Substitutions in a nanobody against a bacterial ubiquitin-like protein

Target, a ubiquitin-like domain-containing protein from a Candidatus Rokubacteria bacterium: METKHHVINIVVEVDGRNRHVRFETSPITGREIRERAGAPLTDDLTQLVHGKPSGGNIGLDDLVAIKDGDHFIALPTGTVS

Starting nanobody (VHH): QVQLQESGGGLVQAGGSLRLSCAASGRTDSINFMAWFRQTPGKEREFVAAIALSTGSTLYADSVKGRLTISRGNAKNTVSLQMNVLKPDDTAVYYCAAQDYLPGEYHFYWGQGTQVTVSS

The two are predicted to dock like this:
């Protein structure tokens, strides 16, 4: 069995801290990203590309193609009424 | 446990079409999404397409966009892959996959695979 080609490491920023999360397959759901990173399911989840938000909220049932080094941020939805 | 049963593979001429089906059985009420992967000898298994069962949201590998279409079947926890304008390079074993969700625990289940052979 070959190692490393089955592991995808992503970074999820939660509460101002980067959490490193491992997956063995892609795609995954926005729900799984939140749970594995320890973010509340009610948080908005957004991908960061070159340190900037890219795209809108990733919903709980949305499918996400992930690759090694992808970066996301989870933020409470209640910050903007 | 989740069991997956593929059908619809076979031999087809280049330019032809095939429709693969996969039905999930067992403990299916926690399945988040179902997907198709494919594998040729000597290469790693490659993602083809996925669909979220609750919403119908889809995702495709770039190599198959426009030719292959995943959809939910008429029966619950069934998906299909419509394969059009097939090329010899599409020859592979096609695997159905499902991800179940249990709080704090996610597992991927694989079918046995179905051979698709596209002749020139």
């Amino acid at each position: 069995m070959e190692t490393k080609h089955h592991v995808i490491n992503i970074v999820v920023e939660v509460d101002g801290r980067n959490r490193h999360v491992r997956f063995e397959t892609s795609p995954i759901t926005g729900r799984e990203i939140r749970e594995r990173a320890g973010a509340p399911l009610t948080d908005d989840l957004t991908q960061l590309v070159h340190g900037k938000p890219s795209g809108g909220n990733i919903g709980l049932d949305d499918l996400v193609a992930i690759k090694d080094g992808d970066h996301f941020i989870a933020l409470p939805t209640g910050t903007v009424s | 446990q989740v069991q997956l049963q593929e059908s619809g593979g076979g031999l087809v001429q280049a330019g032809g079409s095939l429709r693969l089906s996969c039905a999930a059985s067992g403990r299916t009420d926690s399945i988040n999404f179902m997907a198709w992967f494919r594998q040729t000898p000597g290469k790693e298994r490659e993602f083809v397409a996925a669909i979220a069962l609750s919403t119908g949201s889809t995702l495709y590998a770039d190599s198959v966009k426009g030719r292959l279409t995943i959809s939910r079947g008429n029966a619950k926890n069934t998906v299909s892959l419509q394969m059009n304008v097939l090329k010899p390079d599409d020859t592979a074993v096609y695997y159905c996959a499902a991800q179940d969700y249990l709080p704090g625990e996610y597992h991927f289940y694989w079918g046995q695979g179905t051979q698709v052979t596209v002749s020139s």

The site on the target comprises a loop from Thr25 to Thr29, a helical stretch bearing Arg31, Glu32 and Glu35, and a second loop from Asp61 to Ala65, with His6 nearby. Residues are numbered sequentially along each chain, without an antibody numbering scheme. All complexes here are computed models, and the binding outcomes are predictions drawn from them, not measurements.

In the starting complex, the binder's Phe33 (CDR1), Phe47 (framework), Ala52 and Leu59 (both CDR2) cover a largely nonpolar patch around the target's Pro27 and Leu63. The binder's Ser54 hydrogen-bonds to target Asp61, while Gln99, Tyr101 and Tyr106 of CDR3 meet the charged helix. Each candidate is built from, and compared with, the best design so far, called the parent. Substitutions are always in the binder.

Candidate 1. Ser54Asp and Thr55Tyr in CDR2 are combined with Gly104Tyr in CDR3. In the parent, Ser54 hydrogen-bonds to target Asp61, Thr55 grazes the same residue, and Gly104 only brushes target Glu35. The variant's predicted affinity is far lower than the parent's. No reliable bound arrangement emerges, so there are no new contacts to inspect. A carboxylate at position 54 could repel Asp61, and either tyrosine could crowd the interface, but these effects cannot be separated. The starting design remains the parent.

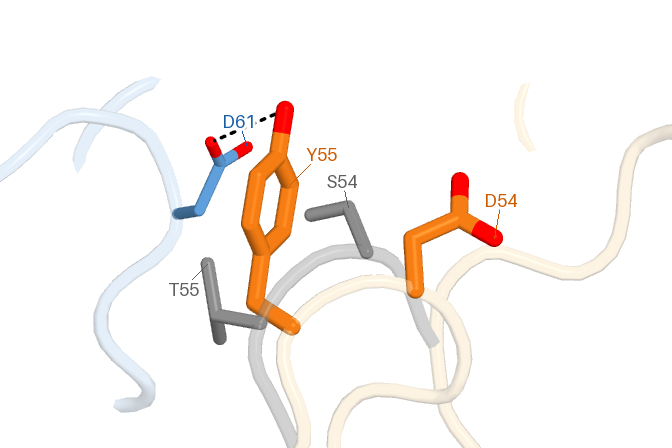
Ser54Asp and Thr55Tyr beside target Asp61, with old side chains in gray, new ones in orange and target residues in blue. The close-ups each come from a single predicted structure, whose polar contacts are dashed; the text follows the consensus of the predictions, so the two can differ.

Candidate 2. Ala52Asn changes a CDR2 residue that rests on target Leu63, and Phe108Tyr changes a CDR3 residue in marginal contact with target Thr25. In this binder, the pair boosts predicted binding. Asn52 hydrogen-bonds to the backbone of Asp61, while Tyr108 lies against Thr25 and hydrogen-bonds to the backbone of Pro27. The binder's framework residues Phe37 and Trp110 also settle onto Thr25, although Ser54 loses its bond to Asp61. Both new side chains add polar groups that can pair with exposed loop backbone, which probably outweighs that loss, though neither can be credited alone. Both substitutions are carried forward.

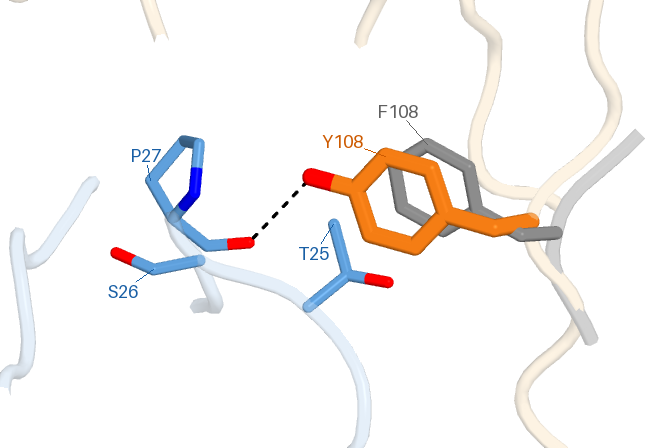
Phe108Tyr with target residues Thr25, Ser26 and Pro27.

Candidate 3. Leu59Ile is paired with Gly104Tyr. Leu59 nestles among the target's Pro27, Leu63 and Ala65, and Gly104 sits at the fringe of target Glu35. Compared with the parent, the pair is predicted to reduce affinity sharply. The model cannot place the variant with confidence. Isoleucine is as hydrophobic as leucine but branches closer to the backbone, which may spoil the fit. Gly104Tyr also appeared in candidate 1, however, and could be responsible instead. The parent is kept.

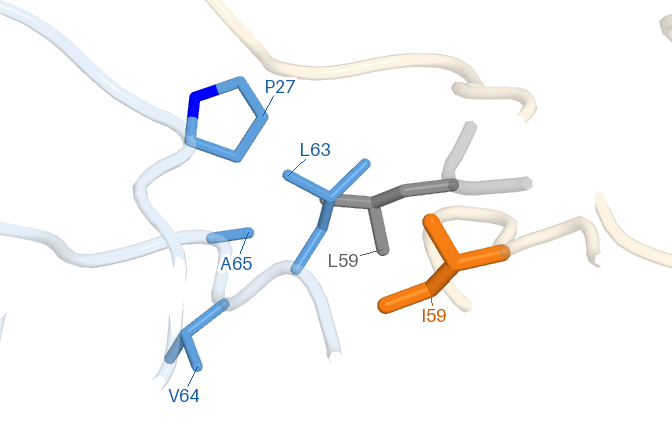
Leu59Ile with target residues Pro27, Leu63, Val64 and Ala65.

Candidate 4. Asn52Ala restores the original alanine, and Tyr108Arg puts a long cationic side chain in place of the ring. Asn52 bonds to the backbone of target Asp61, and Tyr108 contacts target Thr25 and the Pro27 backbone. Under these substitutions, predicted affinity goes down. Ala52 only skims Asp61 and Leu63, and Ser54 regains its bond to Asp61. Arg108 lies on Thr25 and hydrogen-bonds to it and to the backbone of Ser26 and Pro27. Meanwhile, the binder's Phe37 and Trp110 lose their packing against Thr25, as does Tyr106 against Glu35. The extra hydrogen bonds apparently do not repay the lost packing and the missing Asn52 bond. Neither change is kept.

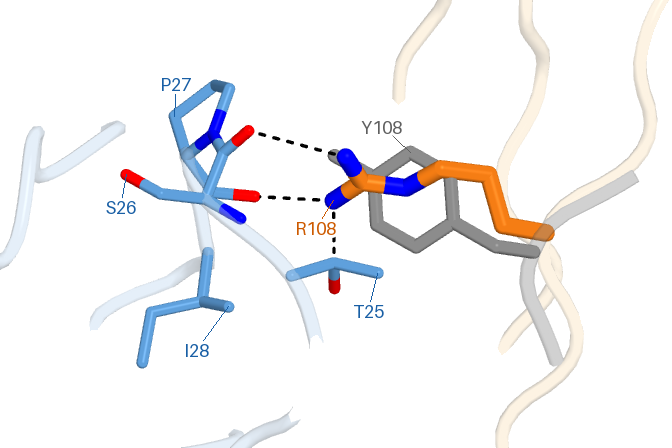
Tyr108Arg with target residues Thr25, Ser26, Pro27 and Ile28.

Candidate 5. The substitutions are Ser57Gly, Leu59Val and Gln99Thr. Ser57 in CDR2 lightly touches target Leu63, Leu59 spans target Pro27, Leu63 and Ala65, and Gln99 hydrogen-bonds to target Glu32. The combination greatly weakens predicted binding, and no dependable complex results. All three side chains become shorter, so valine may underfill the nonpolar patch, threonine may fall short of Glu32, and glycine may loosen CDR2. The parent stands.

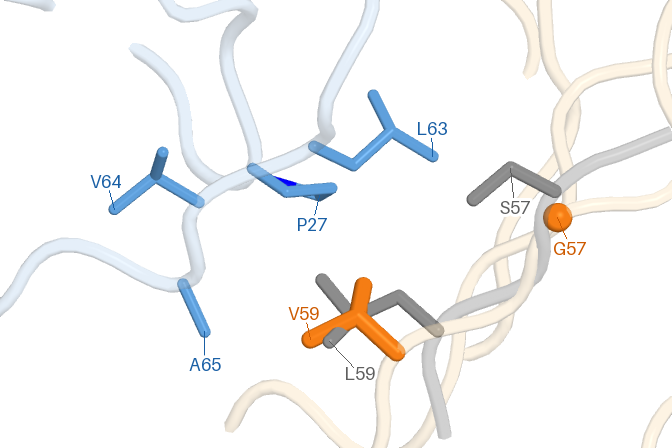
Leu59Val and Ser57Gly with target residues Pro27, Leu63, Val64 and Ala65.

Candidate 6. Leu59Asp alone replaces the side chain that covers the target's Pro27, Leu63 and Ala65. This variant's affinity is expected to be much lower than the parent's, and its position on the target is left uncertain. The single change shows that position 59 matters in its own right. Aspartate probably gives up the hydrophobic contact and would have to shed water against a surface that offers its charge no partner. Leu59 stays.

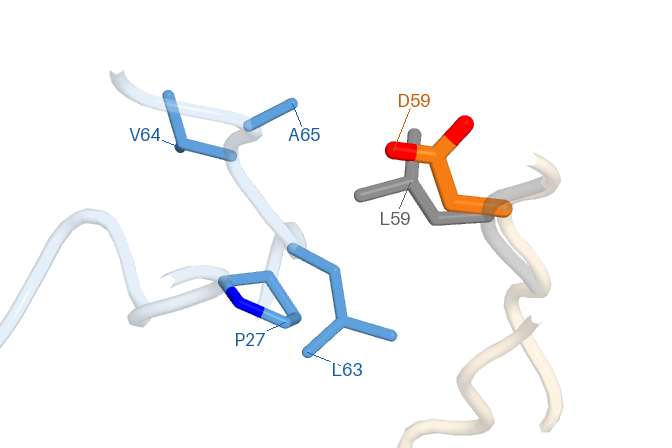
Leu59Asp, overlaid on the parent's pose, with target residues Pro27, Leu63, Val64 and Ala65.

Candidate 7. Leu102Tyr, Pro103Gly and His107Thr all fall in CDR3, at positions with no persistent target contact. In this binder, the three together boost predicted binding. The new residues make no lasting contact either, so the contacts do not explain the gain. Exchanging a rigid proline for glycine might let the loop adopt a more suitable shape, but that is conjecture, and no change is tested separately. All three enter the new parent.

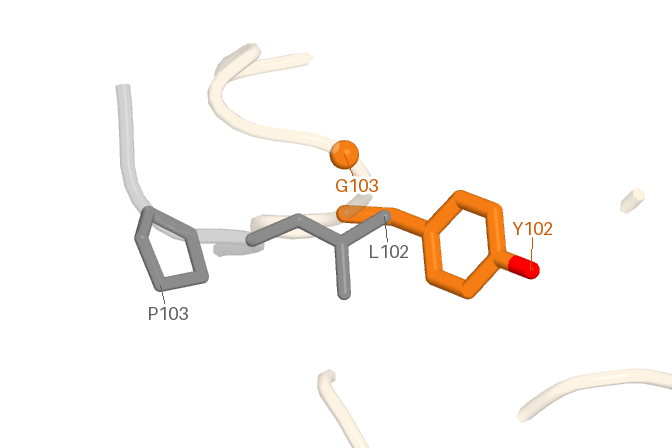
Leu102Tyr and Pro103Gly, with no target residue near enough to be drawn.

Candidate 8. Phe33Leu, Leu59Pro and Tyr106Phe alter one residue in each CDR. Phe33 lies across the target's Pro27, Ile28, Thr29 and Leu63, and Leu59 covers Pro27, Leu63 and Ala65. Tyr106 rests on target Glu32 and Glu35 and hydrogen-bonds to the latter. Relative to the parent, this set is predicted to reduce affinity severely. No credible binding mode is found. Leucine offers less surface than the ring, proline may distort the strand at position 59, and phenylalanine lacks a hydroxyl for Glu35. Any of these could contribute, and none is retained.

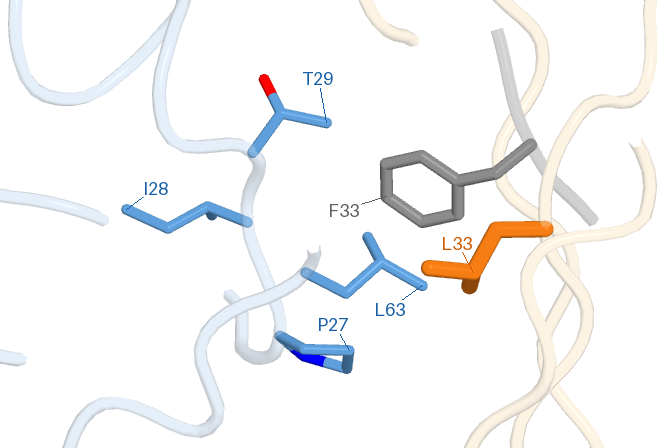
Phe33Leu with target residues Pro27, Ile28, Thr29 and Leu63.

Candidate 9. Phe33Ala and Asn52Thr accompany Tyr106Phe. In the parent, Phe33 bridges the two target loops, Asn52 bonds to the backbone of target Asp61, and Tyr106 engages target Glu32 and Glu35. Under these changes, computed affinity goes down steeply, and the complex is not confidently defined. Alanine probably leaves a gap over the nonpolar patch, while the other two changes put hydrogen bonds at risk. Since Tyr106Phe again comes with a change at Phe33, the value of the hydroxyl itself stays unresolved. The parent is unchanged.

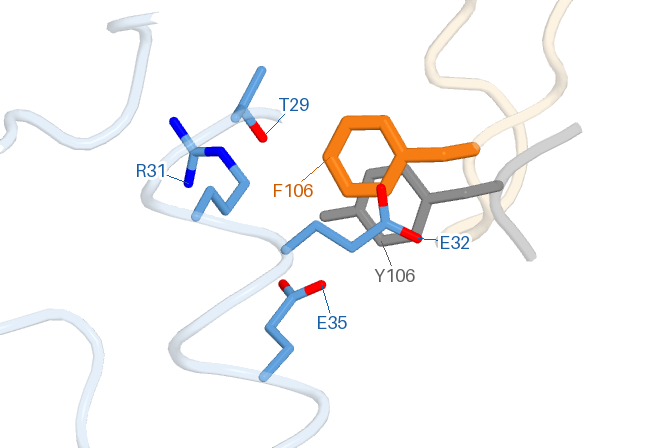
Tyr106Phe with target residues Thr29, Arg31, Glu32 and Glu35.

Candidate 10. Leu59Lys and Tyr108Asp introduce charges where Leu59 meets target Pro27, Leu63 and Ala65 and where Tyr108 meets target Thr25 and the Pro27 backbone. The pair drastically weakens predicted binding, leaving no trustworthy placement. Although the target's Asp61 and Asp62 lie in the same loop, the surface directly beneath position 59 is nonpolar and probably suits lysine poorly. Aspartate at 108 is short and, when ionized, cannot donate a hydrogen bond to a backbone carbonyl. Both are dropped.

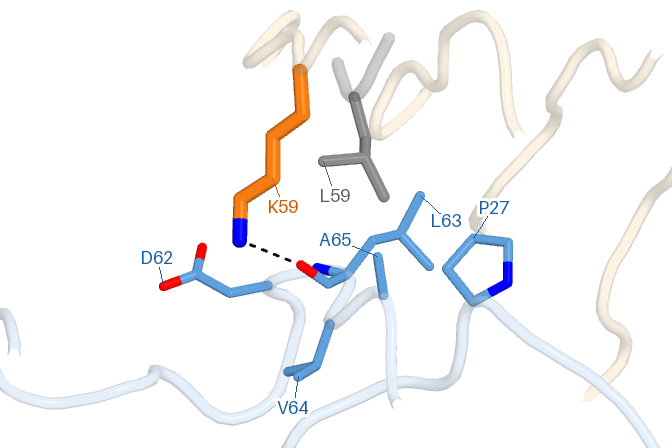
Leu59Lys with target residues Pro27, Asp62, Leu63, Val64 and Ala65.

Candidate 11. Tyr108Ile is made alone, at the residue that lies against target Thr25 and bonds to the Pro27 backbone. The variant's modeled affinity is far below the parent's, with no well-supported bound structure. Isoleucine has neither the reach of tyrosine nor its hydroxyl, which suggests that hydrophobicity alone does not satisfy this part of the target. Tyr108 is retained.

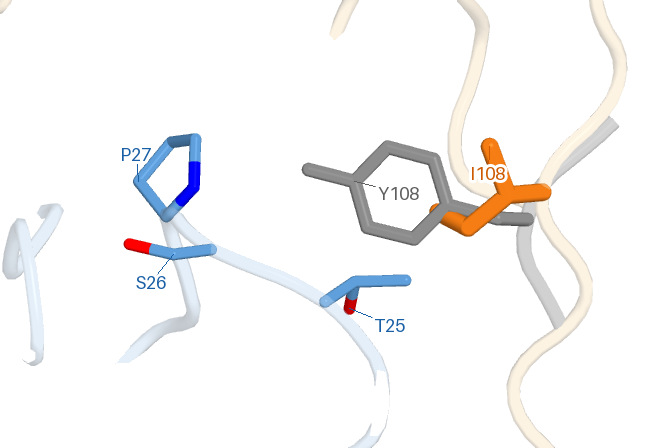
Tyr108Ile beside target residues Thr25, Ser26 and Pro27.

Candidate 12. Tyr101Lys is combined with Tyr108Ile. In the current parent, Tyr101 only grazes target Glu35, while Tyr108 holds its contacts with target Thr25 and Pro27. In this binder, the pair reduces predicted binding. Lys101 forms a salt bridge with Glu35 but also approaches the like charge of target Arg31. Ile108 hardly reaches Thr25, and the binder's Phe33 loses its packing against target Ile28. The drop is smaller than with Tyr108Ile alone, so the salt bridge may compensate in part, though Lys101 is untested alongside Tyr108. The parent is kept.

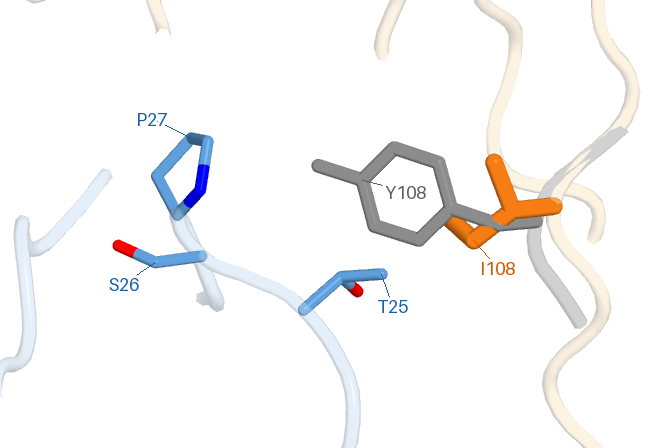
Tyr108Ile, in the variant also carrying Tyr101Lys, with target residues Thr25, Ser26 and Pro27.

Candidate 13. Leu59Ile is paired with Tyr106Gly. Leu59 sits on the target's Pro27, Leu63 and Ala65, and Tyr106 lies along target Glu32 and Glu35, bonding to Glu35. Compared with the parent, the variant is predicted to lose much of its affinity. It has no convincing docked position. Glycine removes the whole side chain facing the helix, which could be enough to explain the loss. Leu59Ile has now appeared in two much poorer candidates, but its own cost is unknown. Neither substitution goes forward.

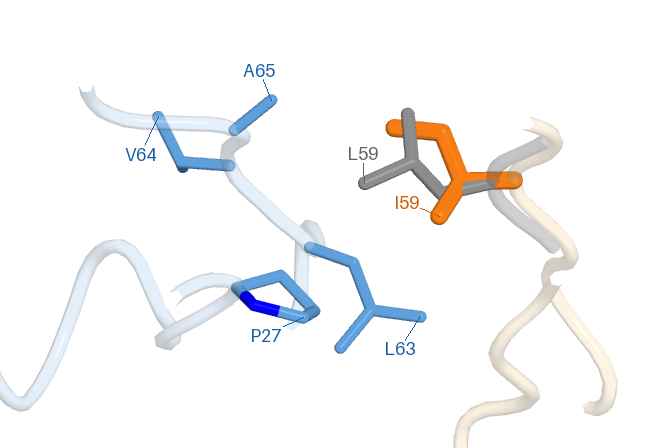
Leu59Ile, superimposed on the parent's pose, with target residues Pro27, Leu63, Val64 and Ala65.

Candidate 14. Asn32Ile changes a CDR1 residue that adjoins the binder's Phe33 and has no consistent contact with the target. Under Asn32Ile, predicted affinity goes up. Ile32 makes only a glancing contact with target Thr29. The gain belongs to this substitution, but so light a touch hardly accounts for it. Isoleucine may extend the nonpolar surface or help steady CDR1. This candidate becomes the parent.

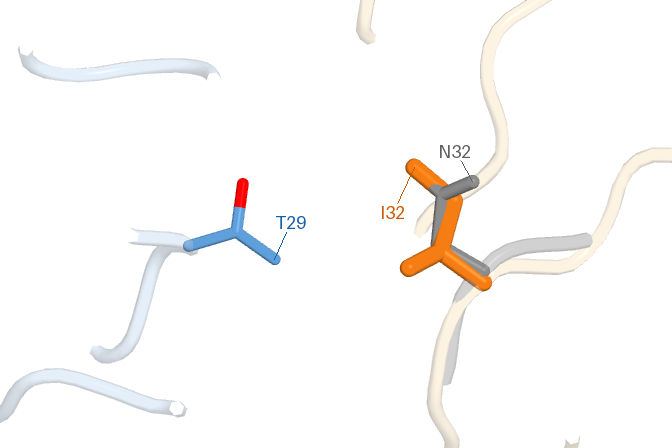
Asn32Ile with target residue Thr29.

Candidate 15. Phe33Lys replaces the ring that covers the target's Pro27, Ile28, Thr29 and Leu63. The substitution strongly weakens predicted binding, and the model settles on no reliable complex. A flexible, charged chain probably cannot reproduce the broad packing of phenylalanine across both loops, even with target Asp61 and Asp62 nearby. A need for that broad surface would also fit the results with leucine and alanine here. Phe33 stays.

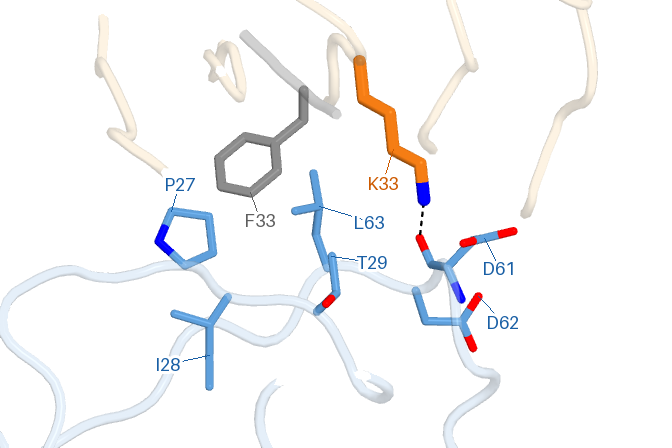
Phe33Lys with target residues Pro27, Ile28, Thr29, Asp61, Asp62 and Leu63.

Candidate 16. Thr55Ser is combined with Tyr108Arg. In this parent, Thr55 leans on target Asp61, and Tyr108 contacts target Thr25 and the Pro27 backbone. The variant's predicted affinity is lower than the parent's. Ser55, one methyl group smaller, only brushes Asp61. Arg108 keeps contact with Thr25 and hydrogen-bonds to the backbone of Ser26 and Pro27. As in candidate 4, more hydrogen bonds do not yield a better design, perhaps because arginine costs more to immobilize and desolvate than tyrosine. The thinner contact at position 55 may share the blame. The parent is retained.

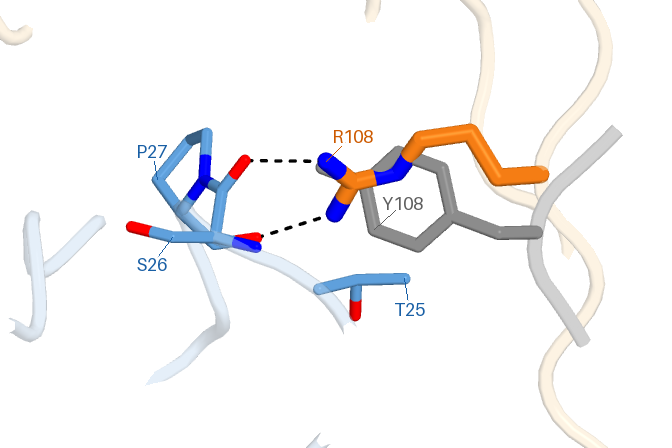
Tyr108Arg beside target residues Thr25, Ser26 and Pro27.

The best design overall is candidate 14, which carries Asn32Ile, Ala52Asn, Leu102Tyr, Pro103Gly, His107Thr and Phe108Tyr. It is predicted to bind far better than the starting nanobody, and its interface is modeled with confidence.

Final sequence: QVQLQESGGGLVQAGGSLRLSCAASGRTDSIIFMAWFRQTPGKEREFVAAINLSTGSTLYADSVKGRLTISRGNAKNTVSLQMNVLKPDDTAVYYCAAQDYYGGEYTYYWGQGTQVTVSS

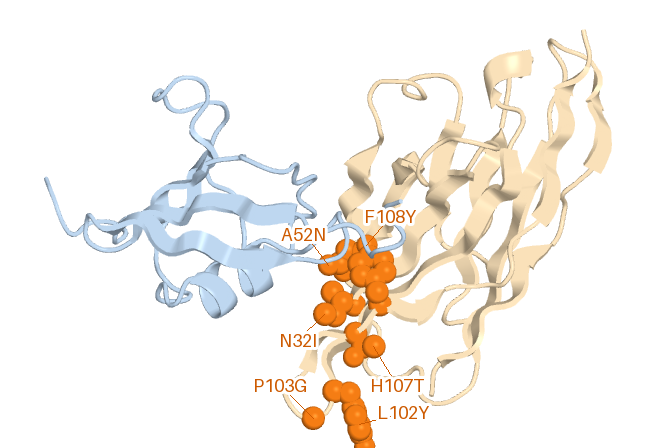
The final complex, with the target in pale blue, the binder in pale orange and side chains that differ from the start as orange spheres.

The predictions favor a hydrophobic center, with the binder's Phe33, Phe47 and Leu59 covering target Pro27. Phe33 extends to Ile28, Thr29 and Leu63, and Leu59 to Leu63, Val64 and Ala65. Every candidate altering position 33 or 59 fares far worse, although only Phe33Lys and Leu59Asp are tested singly.

Around that center, the models favor neutral side chains able to hydrogen-bond. The binder's Asn52 reaches the backbone of target Asp61, with Thr55 packed against the same residue. Gln99 bonds to target Glu32, and Tyr106 lies along Glu32 and Glu35 and bonds to Glu35. Position 108 does best with tyrosine, whose ring joins Trp110 on target Thr25 while its hydroxyl can reach the Pro27 backbone. Away from the main contacts, Ile32 and the group of Tyr102, Gly103 and Thr107 are favored for less clear reasons.

The predictions argue against charged or smaller residues at positions 33 and 59, against isoleucine at 108, and, less firmly, against arginine there or tyrosine at 104. They give no support to trading established packing for an extra hydrogen bond or salt bridge.